Nanobody design against an archaeal PemK/MazF family toxin

The target is an archaeal toxin of the PemK/MazF family, part of a type II toxin-antitoxin system. Its site centres on a loop carrying a glutamate, with helical leucines and a stretch of beta strand nearby.

Target sequence: MKINYKPNGGGPAKRNPPKQWEVWLADAPFGAEGKKRCPVLVGKRGGMSYAVYEIIPSSLRGGQDVVITDLLRCGLEKPSAVRVRSSASIEMNAFVQKMGDLDQADISKCISAMR

Starting nanobody (VHH) sequence: QVQLQESGGGLVQPGSSLRLSCAASGFTFSDYYMAWVRQAPGKGPEWVSSINKDGSEIWYATSVKGRFSISRDNPSKTLYLQMNSLRPEDSAVYYCARGSRGYGYIGIAYRGQGTQVTVSS

Predicted structure:
Amino acid sequence: MKINYKPNGGGPAKRNPPKQWEVWLADAPFGAEGKKRCPVLVGKRGGMSYAVYEIIPSSLRGGQDVVITDLLRCGLEKPSAVRVRSSASIEMNAFVQKMGDLDQADISKCISAMR
Amino acid sequence: QVQLQESGGGLVQPGSSLRLSCAASGFTFSDYYMAWVRQAPGKGPEWVSSINKDGSEIWYATSVKGRFSISRDNPSKTLYLQMNSLRPEDSAVYYCARGSRGYGYIGIAYRGQGTQVTVSS
């Protein structure tokens, strides 16, 4: 008997727009040589673009990075943190697939760290 | 079509060991990160461990580190979880899950039907 857990982001079906505090696979400029396809945390929308924050391995985190406590809710496969001081602006077409959402406790930590 | 089949669960006493296996088919096993996820009754799913494509990088949840060992055998398309020093709080259905093709911190897409592990006196 199978539990009713399903991965976020599914197939190529029509998708809702990214929302703040969601985790998405996106083409974002966090690579050494430009854009790379990576998980990002969705920030505020600004017109036709979205702020996004880099998600890094927890082993690389520094003092202002926020550890993600619920990896599966976010759709992440290894210990990770949000680098709240590493942001970029990307357009709607750079978002590939929704992975999940931050838990409310982690959202609160991000808000505090962004101040 | 992607298929994952877990086996090796059972009812054991605290302190016992079990080895879980996951047979994979329908995809190029060696191209994917793999993971174990567990779910206890009345709780949400909990990530246990992940392994990259060639097994050179391995991650564990704090609750299992030092007791559990993940491994993979790419020629046989099989993922393993060696569970030592089992505790009652390890009781759960254990799921094998296919991870990403190497997008870094990319989410888990598919899982099998699970195998029950029960640790009881």
């Amino acid at each position: 008997m199978k539990i009713n857990y399903k991965p976020n982001g599914g197939g190529p079906a029509k998708r809702n727009p990214p929302k703040q505090w969601e985790v998405w696979l996106a083409d974002a400029p966090f690579g050494a040589e430009g854009k790379k396809r990576c998980p990002v945390l969705v920030g505020k929308r600004g017109g036709m673009s979205y702020a996004v924050y880099e998600i890094i391995p927890s082993s690389l985190r520094g003092g202002q990075d926020v550890v993600i406590t619920d990896l599966l809710r976010c759709g992440l496969e290894k210990p990770s943190a949000v680098r709240v001081r590493s942001s970029a602006s990307i357009e709607m077409n750079a978002f590939v697939q929704k992975m999940g959402d931050l838990d409310q406790a982690d959202i609160s930590k991000c808000i505090s760290a962004m101040r | 079509q992607v298929q994952l089949q877990e086996s090796g669960g059972g009812l054991v006493q605290p302190g016992s060991s079990l080895r879980l296996s996951c047979a994979a088919s329908g995809f190029t096993f060696s191209d994917y990160y793999m993971a174990w996820v567990r779910q206890a009754p009345g709780k949400g799913p909990e990530w246990v461990s992940s392994i990259n494509k060639d097994g050179s990088e391995i991650w564990y949840a704090t609750s299992v580190k030092g007791r559990f060992s993940i491994s993979r055998d790419n020629p046989s398309k099989t993922l393993y979880l060696q569970m030592n020093s089992l505790r009652p709080e390890d009781s759960a259905v254990y799921y094998c899950a296919r991870g990403s093709r190497g997008y870094g911190y990319i989410g888990i897409a598919y899982r099998g039907q699970g195998t029950q592990v029960t640790v009881s006196s």

All structures and binding effects here come from computer models of the interface, and none is measured. Numbering is sequential along each chain, without an antibody scheme.

At the start, binder Y33 lies against target E77, while binder S50 and S100 hydrogen-bond to that residue. In the binder's framework, V37 meets target L72, and W47 covers target L71, L72 and P79. Binder W59 rests on target K78 and P79, and binder Y103 on target L25. Each round makes replacements in the baseline, the best design so far, and is compared with it.

Round 1. K53->P in CDR2 gives a poorer predicted binder. The lysine has no lasting contact with the target, yet the proline variant cannot be placed reliably. Lost contacts at this position do not explain the result; proline may distort the CDR2 backbone.

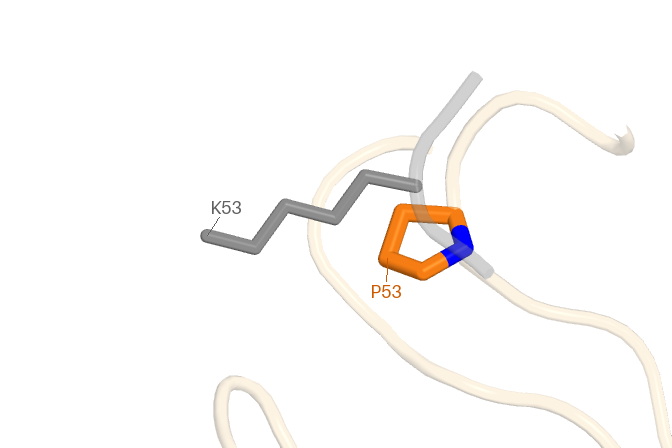
K53->P, with the old side chain gray and the new one orange; target residues, blue in close-ups, are too distant to appear here. The close-ups each come from a single predicted structure, whose polar contacts are dashed; the text goes by what most predictions agree on, which may be fewer bonds.

Round 2. With S100->Q/G104->E/I106->Y in CDR3, the modelled interface deteriorates sharply. In the baseline, S100 hydrogen-bonds to target E77 through both backbone and side chain, while G104 and I106 graze the same loop. The variant has no dependable binding geometry. Crowding or a new negative charge near E77 could be responsible, but the replacements cannot be judged separately.

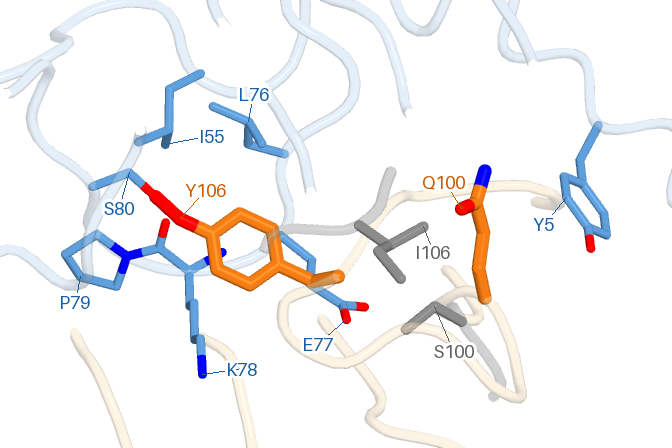
I106->Y and S100->Q, with target residues including L76, E77, K78 and P79.

Round 3. D31->S/I58->T/I106->L is expected to enhance affinity, and it becomes the baseline. Binder positions 31 in CDR1 and 58 in CDR2 make no stable target contact before or after. Where I106 only brushes the target, L106 settles against target L72, L76 and E77 and forms a backbone hydrogen bond with G75 as the binder repositions. The leucine is thus the likeliest contributor, though this round does not isolate it.

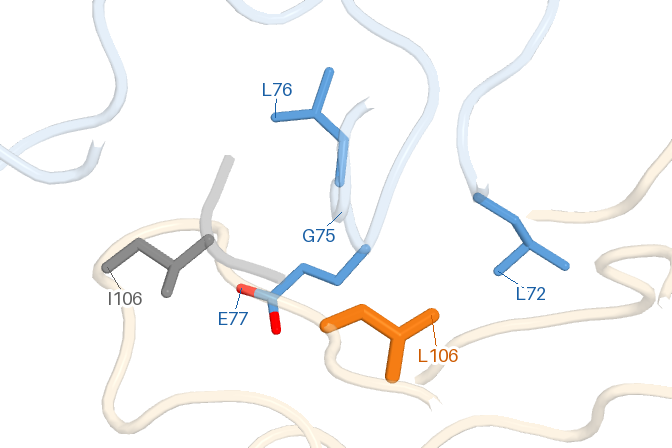
I106->L beside target L72, G75, L76 and E77, with the old binder superposed on the new pose.

Round 4. A109->I in CDR3 is expected to reduce affinity. The alanine has no persistent target contact, and the isoleucine just reaches target I3, Y5 and K6. The binder shifts, losing the packing of Y103 on target R37, a hydrogen bond from G104 to target E77 and the one between L106 and target G75. Marginal contacts seem to come at the cost of central ones.

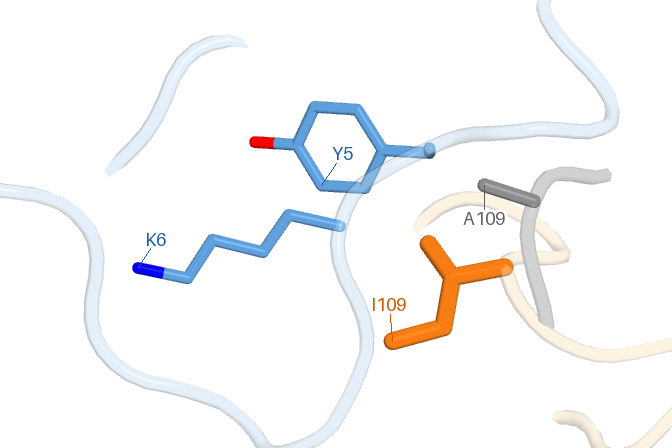
A109->I near target Y5 and K6.

Round 5. S31->D/K53->P/A109->P makes a far poorer predicted binder. None of the replaced residues holds the target steadily, yet no convincing complex emerges. The prolines may constrain CDR2 and CDR3 unfavourably. K53->P is already a setback alone, but the share of each replacement here is unknown.

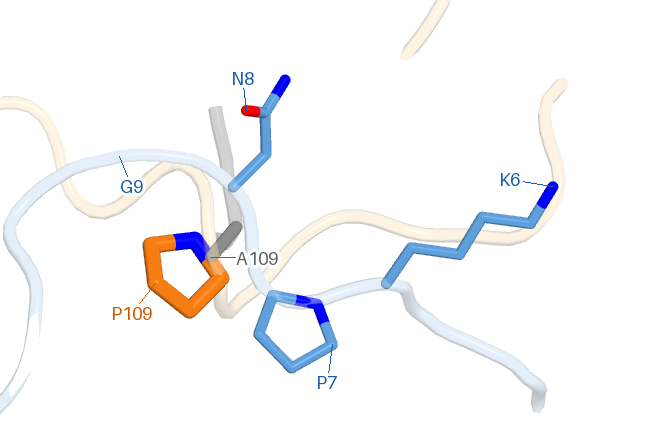
A109->P with target K6, P7, N8 and G9.

Round 6. S100->R is expected to reduce affinity greatly. The serine hydrogen-bonds to target E77, and with arginine the binder's placement becomes uncertain. Although a positive charge might seem a natural partner for glutamate, this position probably needs a short polar group that fits close against it.

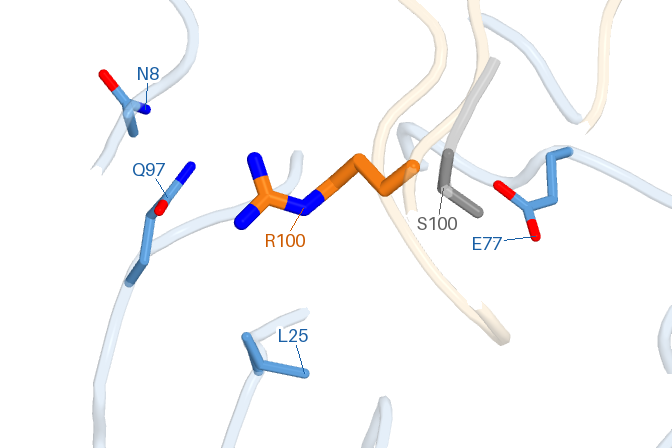
S100->R among target N8, L25, E77 and Q97.

Round 7. The modelled interface deteriorates with A109->F. Unlike alanine, the phenylalanine lies against target Y5, and binder Y105 gains packing with target L76. These added contacts do not account for the decline.

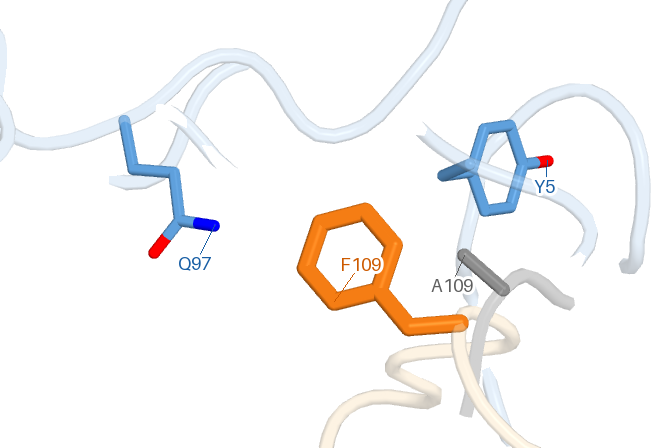
A109->F with target Y5 and Q97.

Round 8. A109->L also yields a poorer predicted binder. Leucine packs against target Y5, which alanine does not engage. Since isoleucine, phenylalanine and leucine all fall short, bulk here may carry a cost, perhaps in CDR3 shape, that reaching Y5 does not repay.

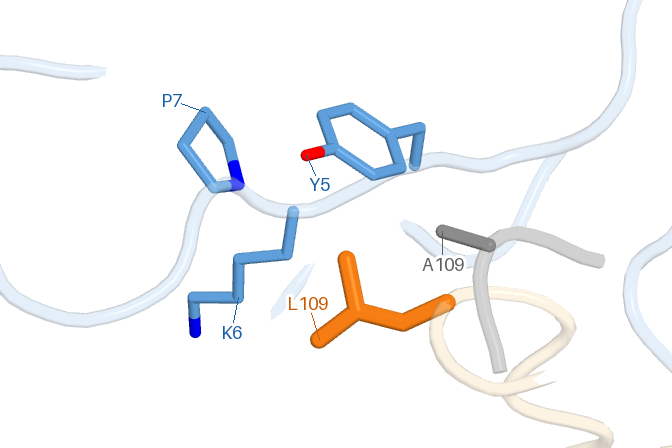
A109->L near target Y5, K6 and P7, with the old binder overlaid on the new pose.

Round 9. R98->V causes the modelled interface to deteriorate severely. Binder R98 has no regular partner on the target, but the valine variant finds no well-defined pose. Sitting at the base of CDR3, the arginine may support that loop from within the nanobody.

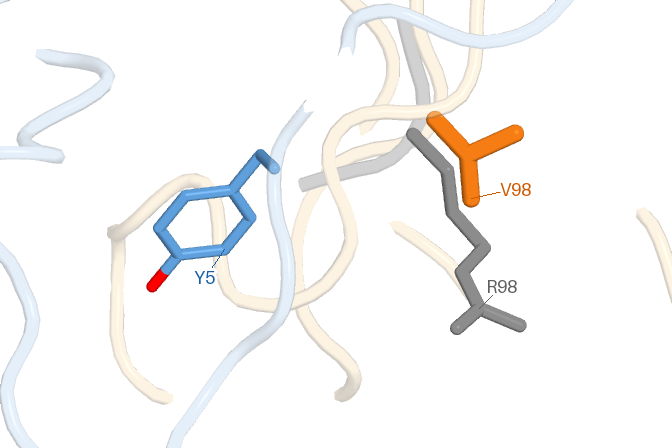
R98->V with target Y5.

Round 10. W59->Y/G104->M/L106->V is a much poorer predicted binder. In the baseline, W59 covers target K78 and P79, the G104 backbone hydrogen-bonds to target E77, and L106 lies along target L72, L76 and E77. With all three changed, the complex cannot be modelled with confidence, and any of them could contribute.

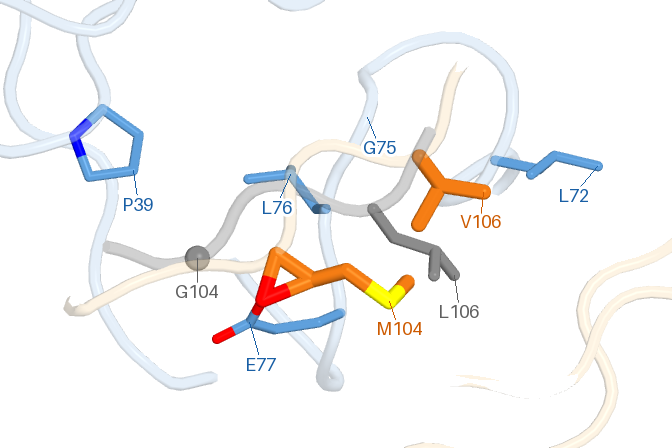
G104->M and L106->V with target P39, L72, G75, L76 and E77.

Round 11. L106->V alone is expected to reduce affinity. The binder moves, and leucine's packing and backbone hydrogen bond give way to glancing contact with target G75 and E77. Valine appears too short to fill the space. The decline is milder than in round 10, suggesting that one or both of the other replacements add harm there.

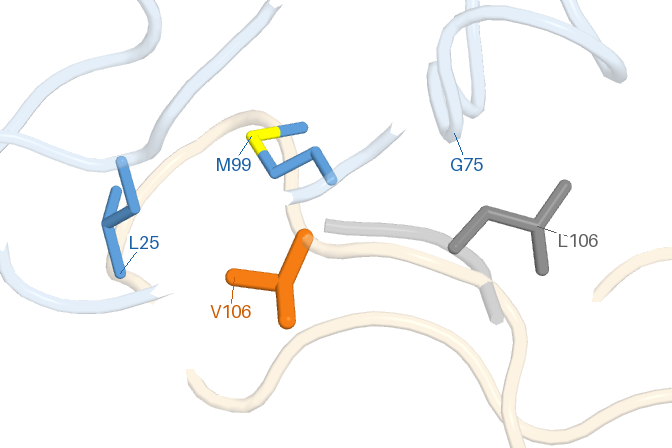
L106->V with target L25, G75 and M99, the old binder aligned to the new pose.

Round 12. With Y103->F in CDR3, the design is a poorer predicted binder. Both rings rest against target L25 and R37, so the contacts leave the difference unexplained. The tyrosine hydroxyl may suit the polar surroundings of R37.

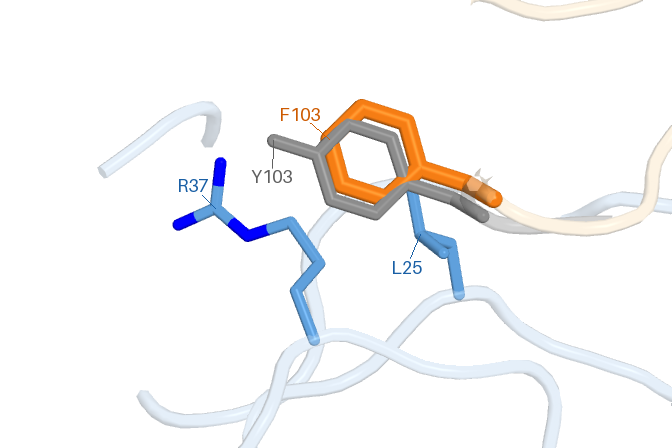
Y103->F beside target L25 and R37.

Round 13. L106->I/I108->R/A109->G is expected to reduce affinity substantially. In a shifted pose, I106 keeps the backbone bond to target G75 but lacks leucine's contact with target L72. R108 gains a hydrogen bond to the backbone of target M99, where I108 has no steady partner, and position 109 stays unengaged. Lost packing, added charge and a looser loop are all possible causes.

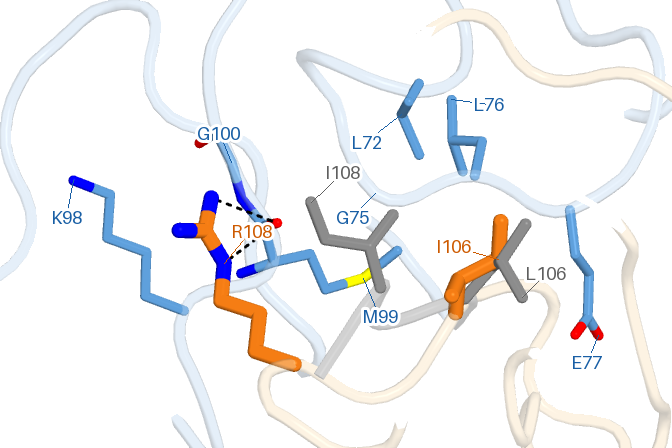
L106->I and I108->R with target residues including L72, G75, E77 and M99.

Round 14. The modelled interface deteriorates badly with G104->R. The glycine backbone hydrogen-bonds to target E77, whereas the arginine variant has no trustworthy placement. Every variant with a large residue here fares far worse, suggesting that the close approach depends on glycine's small size or backbone freedom.

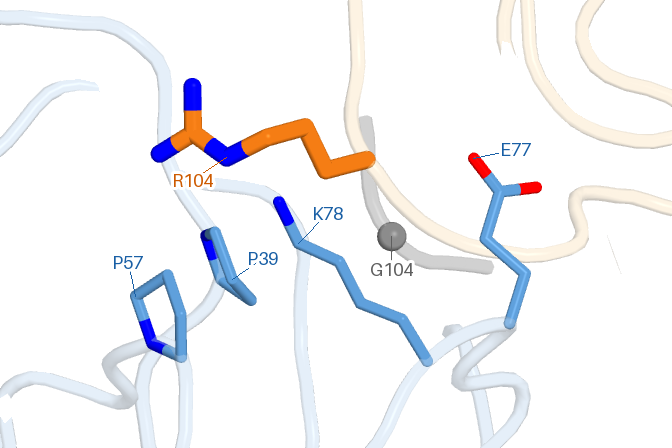
G104->R with target P39, P57, E77 and K78.

Round 15. L106->I by itself gives a poorer predicted binder. Isoleucine retains the bond to target G75 and packing with L76 and E77, but misses L72. A new hydrogen bond from binder Y105 to target Q97 does not compensate. This reversal isolates a benefit of the leucine from round 3. Valine and isoleucine both branch next to the backbone, a shape that may fit less well here.

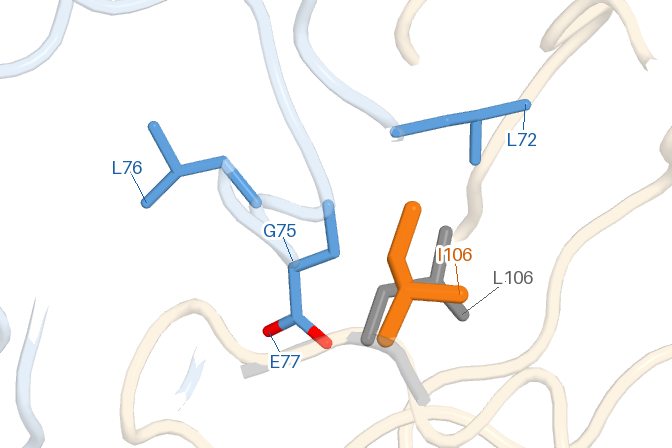
L106->I beside target L72, G75, L76 and E77.

Round 16. With I108->L in CDR3, the modelled interface improves, and the replacement is carried forward. The isoleucine has no consistent target contact, while leucine lightly touches target L72. As the pose adjusts, binder Y105 comes to rest on target G75 and binder Y103 leaves target R37. The gain may owe more to this resettling than to leucine's faint contact.

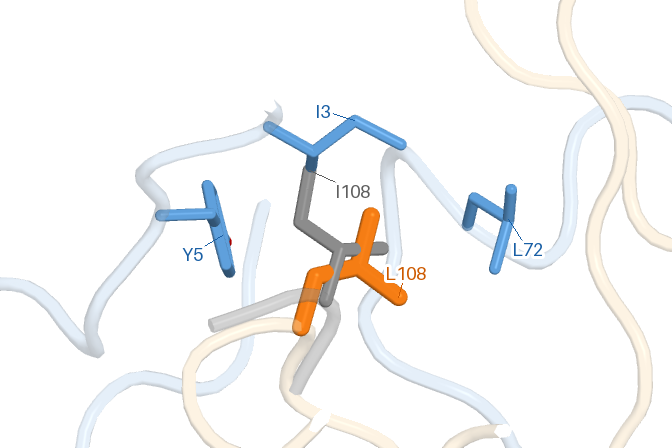
I108->L with target I3, Y5 and L72, the old binder superposed on the new pose.

Round 17. G107->N in CDR3 produces a better predicted binder and is kept. The glycine makes no sustained contact, and the asparagine only skims target Q97. Elsewhere, binder L108 takes over from L106 in packing against target L72, and framework Q113 meets target M1. The benefit is plausibly indirect, through the conformation of CDR3.

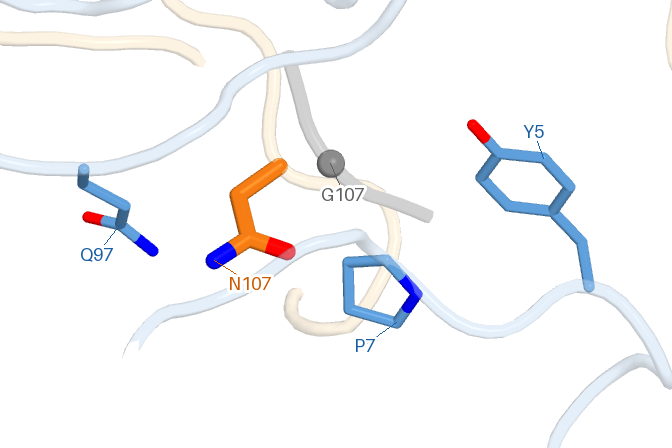
G107->N with target Y5, P7 and Q97.

The best design overall comes from round 17 and carries D31->S/I58->T/I106->L/G107->N/I108->L. It is a far better predicted binder than the start, and its interface is modelled with confidence.

Final sequence: QVQLQESGGGLVQPGSSLRLSCAASGFTFSSYYMAWVRQAPGKGPEWVSSINKDGSETWYATSVKGRFSISRDNPSKTLYLQMNSLRPEDSAVYYCARGSRGYGYLNLAYRGQGTQVTVSS

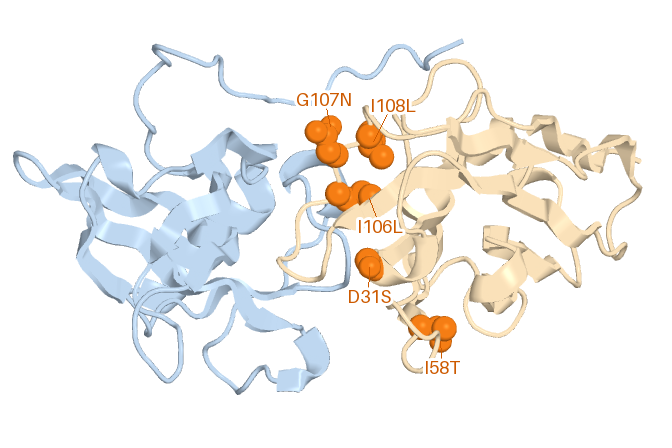
The whole final complex, with the target pale blue, the binder pale orange and side chains that differ from the start as orange spheres.

The predictions favor a binder that closely surrounds target E77. Binder Y33 and L106 pack against it, while S50, S100 and the backbone of G104 supply hydrogen bonds. A small polar side chain is preferred at position 100 and glycine at 104; arginine at either is strongly disfavored despite its complementary charge.

Around this centre, the models favor nonpolar and aromatic cover. Binder V37, P45, W47 and L108 gather on target L72, W47 and W59 cover target P79, and Y105 lies on target G75, Q97 and M99. At the edge, binder R111 and Q113 meet target I3 and M1. Leucine is preferred over isoleucine at binder positions 106 and 108, asparagine over glycine at 107, and tyrosine over phenylalanine at 103, against target L25.

The predictions argue against proline at binder position 53, valine in place of R98, and bulky hydrophobic residues at 109, even though the original residues at these positions make no steady contact with the target.